# Antibody substitutions at an interface with ThsB

The target was a Thoeris protein ThsB TIR-like domain-containing protein from Actinomycetes.

Target sequence: MAKKVFLSFHYDGDVMRCQRIRNIGAIEEDREEVSAQKWETIKADGDQAIKNWIAKEMAGKDAVVVLVGGETASRKWVKHEIEKAWKDKVPLVGIRIHGMLDLNGNKGSYGEDPFSKVFDTDGKPLSTYIMLHNPSGPDSKAVYASIRDNFESWVGDAVKRSW

Starting antibody Fv, with heavy (HC) and light (LC) chains each numbered sequentially: VH: QVQLQQSGTELMRPGASVKISCKAFGYTFTGYLMNWMKQRPGQGLDWIGYIFPKTGASTNNRKFKGKATLTVDRSSSTAYMELSSLTSEDSAVYYCARASLLTMSADYWGQGTLVTVSA VL: DIVLTQSPTYLAVSLGQRATISCRASESDEEEEPRDLHWYQQKPGQPPKLLIYRIKKLQSGIPARFSGSGSRTDFTLTINPVETDDVATYYCQQFLWFTVTFGSGTKLEIK

Backbone model:
């Protein structure tokens, strides 16, 4: 059965990698396509409007999947999405995607763990609890295939995690 | 009020080159891909390629490799397509269309530019 | 290379009836559930107009009598009921592995 997921990723750097992954059959991704004008309105209304949009899109999801490329850990809104999922007890899992090609046909950089940048109430980094998978393969299609073949299992393991 | 305004009709000789412009209005130019399509009279749509204005990265249909070159001018929010070594097979209407980076759905199209190549 | 074959090439439908347009992709072995399949309407002298994106999502401003369905290699655009404004050519479009492909087209007429 397809999993309803919220995909958290660095838009400018990883959108094409995300595009490939959101087409995996184990994923049900139903994010509303937001027009450029509507998005500019949301951004112009400030950070709270962006937070409200994230909350709406995350509601009812089985898990938040963080797609980790070279710059993902430094992104303010990726950090916010992780923090919100943790606070709301939404299952979290990470998948490194730098082995897939971008628009220029290049692999990405191995990035920092974004879960190491967020802390629980005891001061422990969330990387202590949250799996960040590092699929491998000789080329972009092999890395994609590894993600496709393991996606359901990885999300399923995250859903089973005790809080 | 998203709008894509293309340059006008081009009457060309075989062997020449032509550069078609597509000026974007009413949205963040660097937030979408710019797609280019060819349509010969009475024929279907043929994908030429797309370019991401933010980075300048482009991908062409291999059918148009060496034929079409895609560029952007971010300061004027304008995309360009240059067709080289024109033949009668290049006579067509050419469209630009903005496209979602996530889906490649094209929600706004230019009005089209007619290119006619005749001896 | 993926080829998108539409059927029928020409379709004549009475007003008020259902029109069904098929789009079939030639390949699916690299993608188990391709979902970036879109439908466009084109009237003579006009650019194409987006109707449906991601198989079944209705574009803003498009009447609900347009709907999409399908999976894997077989996709369908349904118009129900058909109105006179629907006389046009319809194209499917897929995006997969950095490649855009358009279908062969289906011309809808009112009989």
């Amino acid at each position: 059965m397809a999993k309803k997921v919220f995909l958290s990723f660095h838009y400018d750097g990883d959108v094409m990698r995300c595009q490939r992954i959101r087409n995996i059959g184990a994923i049900e991704e139903d994010r509303e396509e937001v027009s450029a004008q509507k998005w500019e309105t949301i951004k112009a209304d400030g950070d709270q409007a962006i937070k409200n949009w994230i909350a709406k899109e995350m509601a009812g999801k089985d898990a938040v999947v963080v797609l980790v490329g070279g710059e993902t850990a430094s992104r303010k809104w990726v950090k916010h999405e992780i923090e919100k999922a943790w606070k709301d007890k939404v299952p979290l899992v990470g998948i490194r995607i730098h082995g897939m090609l971008d628009l220029n046909g290049n692999k990405g950089s191995y990035g920092e763990d974004p879960f190491s940048k967020v802390f629980d109430t005891d001061g422990k980094p969330l990387s202590t609890y949250i799996m960040l998978h590092n699929p491998s393969g000789p080329d972009s299609k092999a890395v994609y295939a590894s993600i496709r073949d393991n996606f359901e299992s990885w999300v399923g393991d995250a859903v089973k995690r005790s809080w | 009020q998203v709008q894509l305004q293309q340059s006008g009709t081009e009457l060309m000789r075989p062997g020449a080159s032509v550069k078609i412009s597509c000026k974007a209005f009413g949205y963040t130019f660097t937030g979408y891909l710019m797609n280019w399509m060819k349509q010969r009279p009475g024929q279907g749509l043929d994908w030429i390629g797309y370019i991401f204005p933010k980075t300048g990265a482009s991908t062409n249909n291999r059918k148009f490799k060496g034929k079409a070159t895609l560029t952007v001018d971010r300061s004027s929010s304008t995309a360009y397509m240059e067709l080289s070594s024109l033949t009668s097979e290049d006579s067509a209407v050419y469209y630009c269309a903005r496209a979602s980076l996530l889906t490649m759905s094209a929600d706004y199209w230019g009005q089209g530019t007619l290119v006619t190549v005749s001896a | 290379d993926i080829v998108l074959t539409q059927s029928p090439t020409y379709l004549a439908v009475s007003l008020g009836q259902r029109a069904t347009i098929s789009c079939r992709a030639s390949e699916s072995d690299e993608e188990e559930e391709p979902r970036d399949l879109h439908w466009y309407q084109q009237k003579p002298g006009q650019p194409p107009k987006l109707l449906i994106y991601r198989i079944k999502k209705l574009q803003s401003g498009i009447p609900a009598r347009f709907s999409g369905s399908g999976s894997r290699t077989d996709f369908t655009l349904t118009i129900n009921p058909v109105e006179t404004d629907d006389v046009a050519t319809y194209y499917c479009q897929q995006f997969l592995w950095f490649t855009v492909t358009f279908g062969s087209g289906t011309k809808l007429e009112i009989k």

All structures and effects on binding were computed rather than measured, and may be mistaken.

## Variant 1

HC Ser100Met + HC Leu101Pro + LC Arg35Lys outperformed the starting design in silico and became the running best. In CDR-H3, Met100 gave up serine's hydrogen bond to target Glu33, and Pro101 lay against target Tyr11 where leucine had met Val15. In CDR-L1, Lys35 kept the hydrogen bonds to target Asn23 and the Ile27 backbone and added one to the Ile24 backbone. Lysine's compact charged tip may have suited this loop, although no substitution was tested alone.

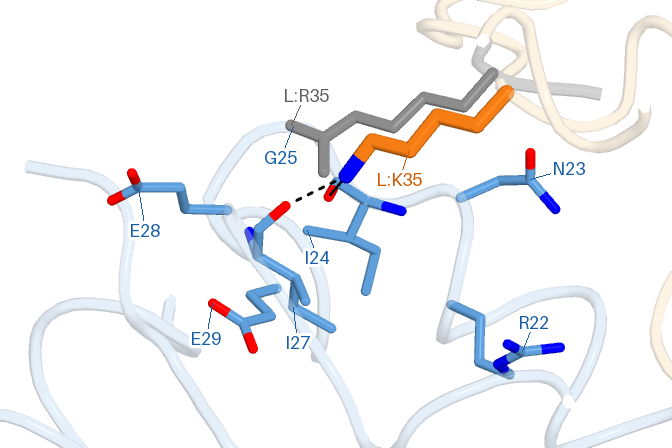
LC Arg35Lys near target Asn23, Ile24 and Ile27, with the old side chain gray, the new one orange and target residues blue. Dashes in these pictures mark polar contacts in a single prediction; the text goes by what most predictions agree on, which may be fewer bonds.

## Variant 2

HC Tyr32Asn + LC Lys35Arg + LC Asp36Tyr was a far poorer predicted binder than the running best, and its complex could not be modelled reliably. HC Tyr32 had lacked stable contacts, and LC Arg35 had been accommodated in the starting design. Suspicion therefore fell on LC position 36, where a bulky ring replaced a small carboxylate that had hydrogen-bonded to target Gln19.

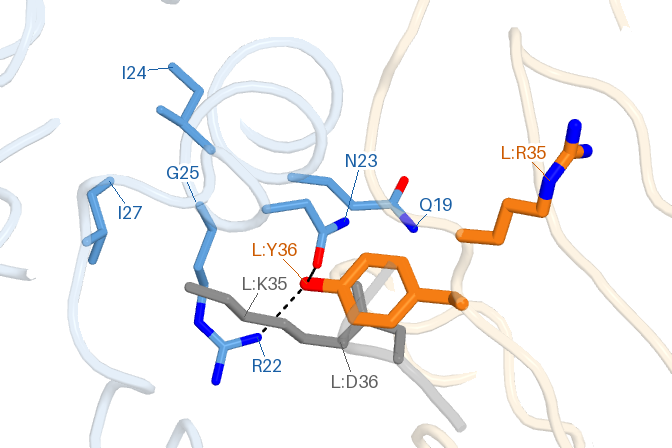
LC Asp36Tyr + LC Lys35Arg near target Gln19, Arg22 and Asn23.

## Variant 3

HC Tyr50Arg + HC Leu102Met + HC Tyr108Phe was predicted to weaken binding greatly, leaving the placement of the antibody uncertain. HC Leu102 had nestled among target Phe9, Val15, Cys18, Gln19 and Arg22, while HC Tyr50 had covered target Leu103. A flexible methionine or a charged arginine could have spoiled these largely nonpolar contacts. HC Tyr108 had been peripheral.

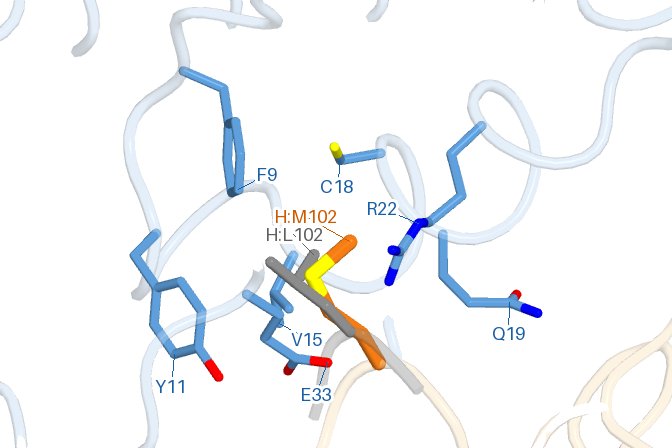
HC Leu102Met among target Phe9, Val15, Cys18 and Arg22.

## Variant 4

LC Glu30Tyr + LC Glu32Trp + LC Tyr53Arg underperformed the running best by a wide margin in silico. LC Glu32 had formed a salt bridge with target Arg20 and a hydrogen bond with Tyr144, whereas tryptophan only rested against Asn23 and Tyr144. Framework Arg53 gained a salt bridge to target Glu32, and LC position 30 stayed unengaged. The new ion pair apparently could not make up for the lost polar contacts.

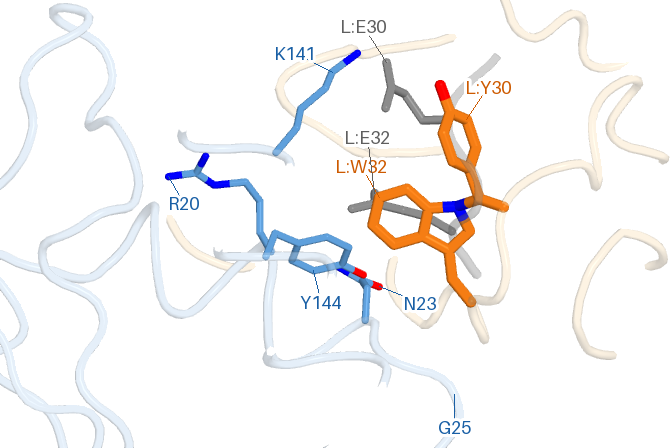
LC Glu32Trp + LC Glu30Tyr near target Arg20, Asn23 and Tyr144.

## Variant 5

HC Pro101Tyr + LC Glu32Gln + LC Arg54Leu was predicted to be severely damaging. HC Tyr101 still met target Tyr11 and gained a backbone hydrogen bond to Glu33. LC Gln32 preserved the hydrogen bond to target Tyr144 but, being neutral, lost the Arg20 salt bridge. In CDR-L2, Leu54 likewise gave up the bridge to target Asp30. Removing these charges plausibly outweighed the gains.

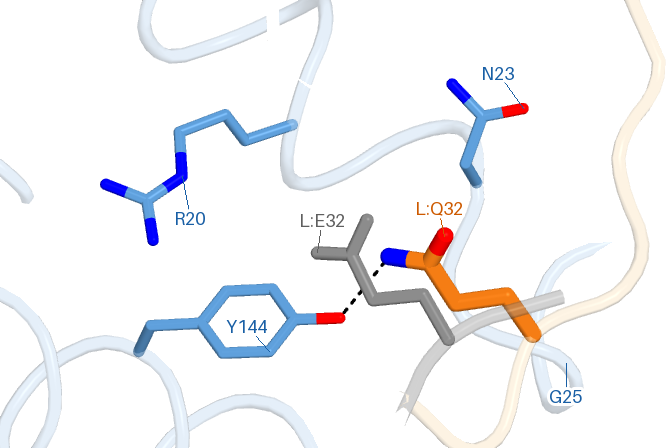
LC Glu32Gln near target Arg20, Asn23 and Tyr144.

## Variant 6

HC Phe52Ile + LC Glu30Ser + LC Trp97Asp proved a much poorer predicted binder. In CDR-L3, Trp97 had spread across target Arg20, Lys141 and Tyr144, but aspartate only grazed Arg20. HC Ile52 retained contact with target Leu103, and LC Ser30 remained unengaged. Hydrogen bonds from LC Glu32 and LC Lys35 also disappeared. In this combination, the surface lost with tryptophan seemed to go uncompensated.

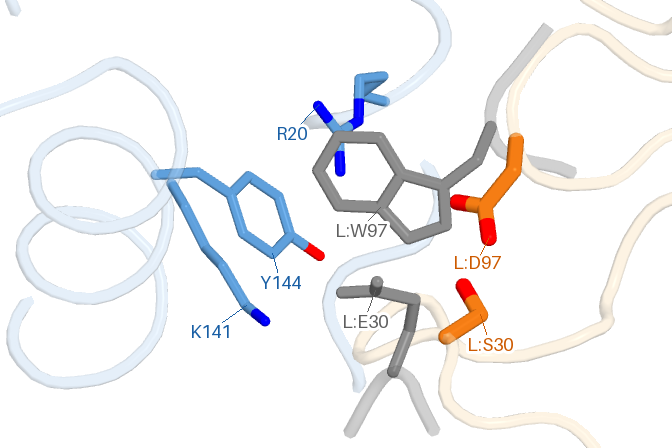
LC Trp97Asp + LC Glu30Ser near target Arg20, Lys141 and Tyr144.

## Variant 7

With HC Tyr50Arg + HC Pro101Glu + HC Leu102Phe, predicted binding weakened sharply and no dependable complex emerged. The substitutions introduced charges where the binder had met target Leu103 and Tyr11, and a larger ring at the leucine's site beside target Val15. Burying charge or crowding that site could explain the result, but their effects could not be separated.

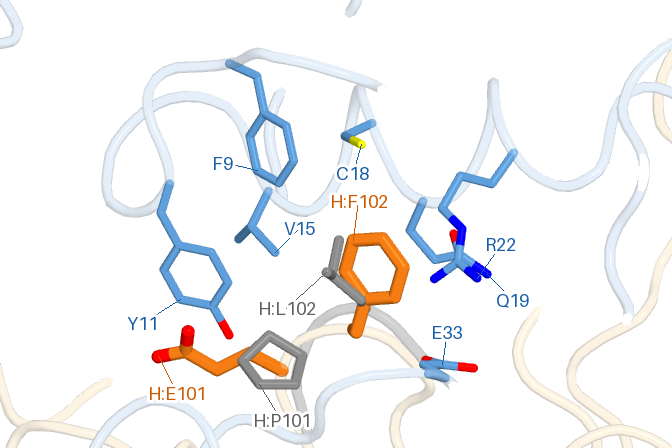
HC Leu102Phe + HC Pro101Glu near target Tyr11, Val15 and Arg22.

## Variant 8

HC Leu33Lys + LC Glu33Gly + LC Asp36Asn heavily underperformed in silico, again without a trustworthy structure. In CDR-H1, Leu33 had touched target Met16, a poor partner for a charged lysine. LC Glu33 had lain against target Gly25, and glycine may have loosened CDR-L1. Asparagine could in principle have kept LC Asp36's hydrogen bond to target Gln19, but removed a negative charge near Arg22.

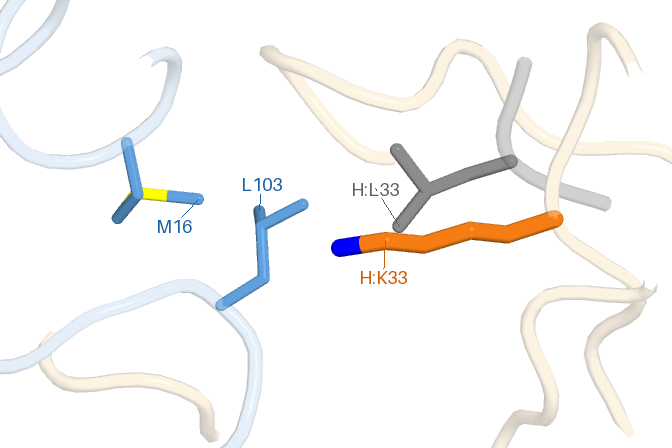
HC Leu33Lys near target Met16 and Leu103.

## Variant 9

HC Thr55Asn + LC Glu30Arg + LC Phe95Ser was predicted to be strongly damaging. Neither of the first two positions held the target before or after. LC Phe95 had covered target Met16 and Gln19, whereas serine hydrogen-bonded to Gln19 and left Met16. LC Glu32 also switched its salt bridge from target Arg20 to Arg148. The new hydrogen bonds were probably a poor exchange for an aromatic ring over this helix.

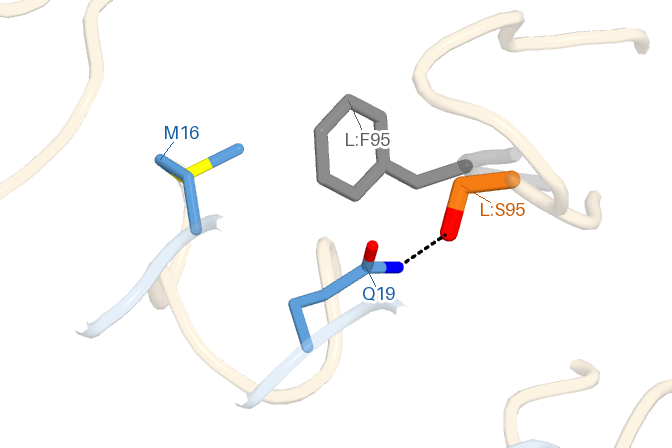
LC Phe95Ser beside target Met16 and Gln19.

## Variant 10

HC Ala57Thr + LC Arg54Tyr + LC Leu96Met was predicted to weaken binding. HC Thr57 added a hydrogen bond to target Asn104. LC Tyr54 removed a like-charge pairing with target Arg22 and hydrogen-bonded to it and the Glu29 backbone, but sacrificed the Asp30 salt bridge. LC Met96 largely withdrew from target Arg20. Those losses may have mattered more than the added hydrogen bonds.

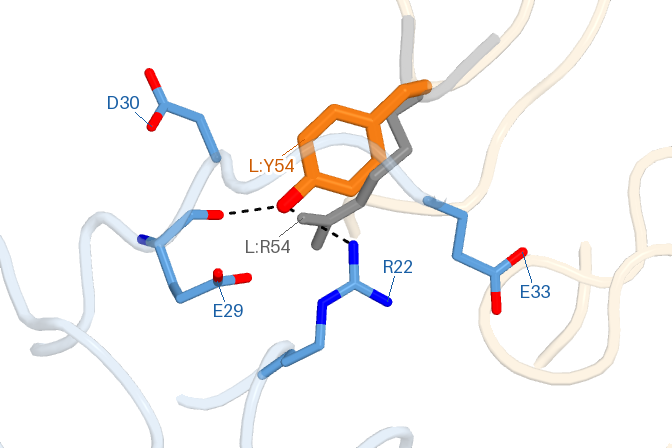
LC Arg54Tyr near target Arg22, Glu29 and Asp30.

## Variant 11

HC Phe52Tyr + LC Glu31Arg + LC Trp97Asp was a better predicted binder and became the running best. In CDR-H2, Tyr52 kept the contact with target Leu103 and added a hydrogen bond to Asp12, as its hydroxyl allowed. LC Glu31 had scarcely reached target Arg148; arginine lay along it despite their like charges, formed a salt bridge with Asp149 and made a backbone hydrogen bond to Gly25. LC Glu32 gained a bridge to target Arg148.

LC Asp97 now formed a salt bridge with target Arg20, which it had not done in variant 6. Its value therefore seemed to depend on the accompanying substitutions.

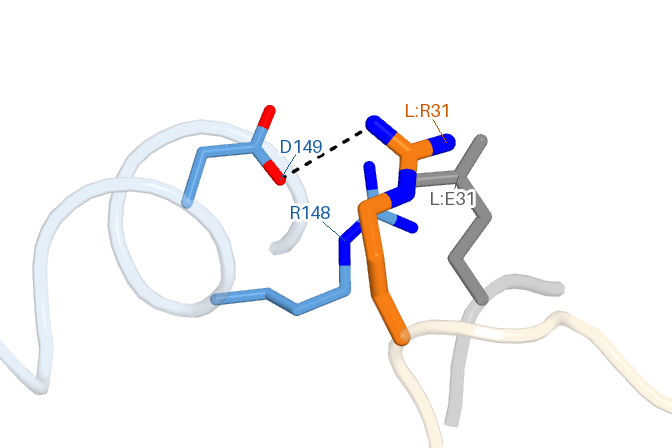
LC Glu31Arg near target Arg148 and Asp149, with the old binder laid onto the new pose.

## Variant 12

HC Arg98Thr + LC Arg31Trp + LC Glu32Lys underperformed the new running best in silico. LC Trp31 leaned against target Tyr144 and Arg148 but lost the Asp149 salt bridge. LC Lys32 reversed a charge that had paired with target Arg20 and Arg148, and merely brushed Asn23. HC Arg98 had made little contact, so disrupted charge pairing in CDR-L1 was the likelier cause.

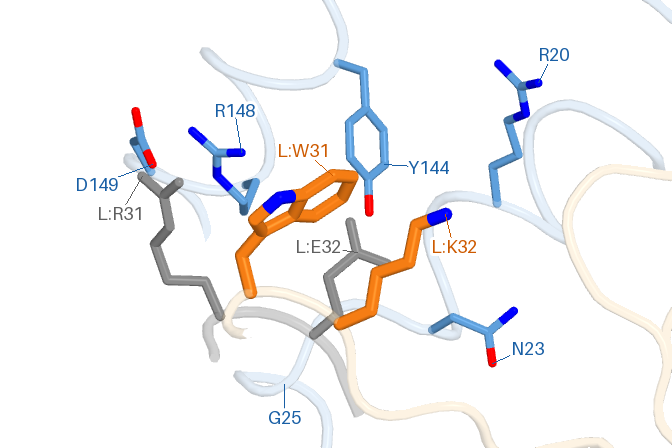
LC Arg31Trp + LC Glu32Lys near target Arg20, Tyr144, Arg148 and Asp149.

## Variant 13

HC Thr59Ser + HC Leu102Phe + LC Glu33Ile was predicted to weaken binding substantially. HC Phe102 kept most of leucine's neighbors but lost target Tyr11, and the adjacent HC Pro101 lost target Val15. LC Ile33 no longer made the backbone hydrogen bond to target Asn23, while HC position 59 stayed marginal. The larger ring or the altered CDR-L1 may have shifted the fit, though the contacts did not fully explain so large a drop.

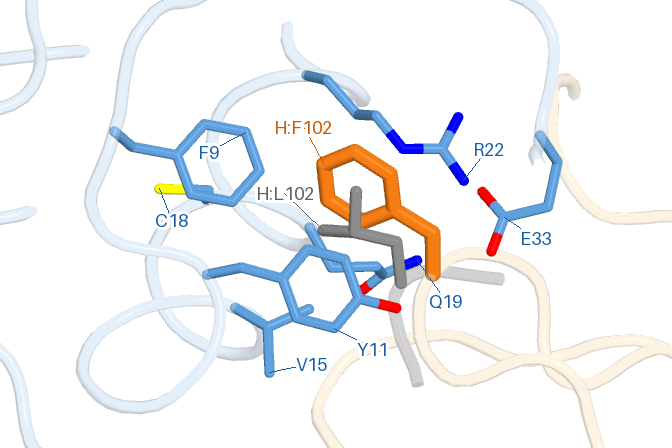
HC Leu102Phe among target Phe9, Tyr11, Val15 and Arg22.

## Variant 14

HC Tyr52His + LC Pro34Asn + LC Arg54Lys was a poorer predicted binder. The shorter HC His52 lost the hydrogen bond to target Asp12 and most contact with Leu103. LC Lys54 preserved the salt bridge to target Asp30. LC Pro34 had hardly touched the target, but may have braced its loop, since neighboring LC Lys35 lost its backbone hydrogen bond to target Asn23.

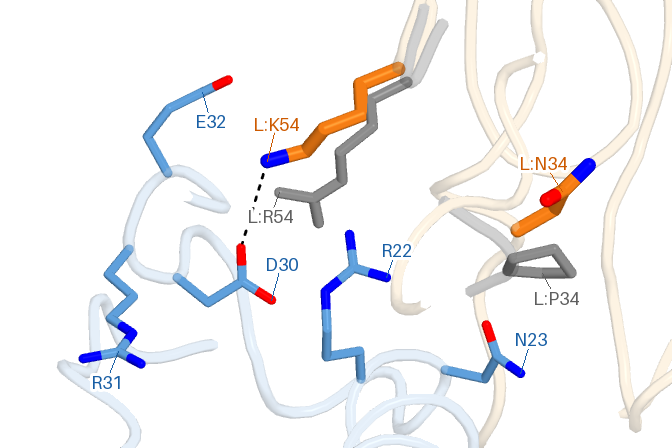
LC Arg54Lys + LC Pro34Asn near target Arg22, Asn23 and Asp30.

## The final design and what the target favored

Variant 11 was the best overall and a far better predicted binder than the start, with a confidently modelled interface. It carried HC Phe52Tyr + HC Ser100Met + HC Leu101Pro + LC Glu31Arg + LC Arg35Lys + LC Trp97Asp.

Final sequence: VH: QVQLQQSGTELMRPGASVKISCKAFGYTFTGYLMNWMKQRPGQGLDWIGYIYPKTGASTNNRKFKGKATLTVDRSSSTAYMELSSLTSEDSAVYYCARAMPLTMSADYWGQGTLVTVSA VL: DIVLTQSPTYLAVSLGQRATISCRASESDEREEPKDLHWYQQKPGQPPKLLIYRIKKLQSGIPARFSGSGSRTDFTLTINPVETDDVATYYCQQFLDFTVTFGSGTKLEIK

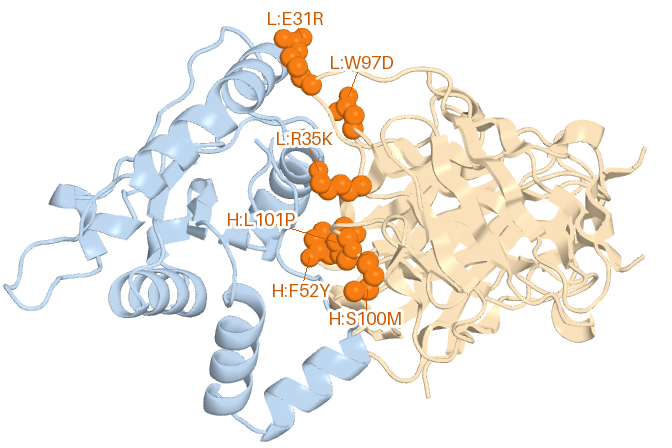
The final complex, with the target pale blue, the binder pale orange and side chains that differ from the start as orange spheres.

Because substitutions always came in groups, the preferences at single positions remained inferences. The predictions favored a nonpolar center: leucine at HC 102 and proline at HC 101 around target Tyr11 and Val15, phenylalanines at LC 95 and 98 over target Met16, and tyrosines at HC 50 and 52 against target Leu103, the latter also reaching Asp12.

Around that center, they favored complementary charges: LC Glu32 and LC Asp97 for target Arg20, LC Asp29 and LC Glu32 for target Arg148, LC Arg31 for target Asp149, and a positive residue at LC 54 for target Asp30. LC Lys35 suited the target backbone around Ile24, and LC Asp36 suited target Gln19.

The predictions argued against placing charges on the nonpolar contacts, replacing HC Leu102 with methionine or phenylalanine, removing the charge of LC Glu32 or LC Asp36, and trading aromatic contact or a salt bridge for extra hydrogen bonds.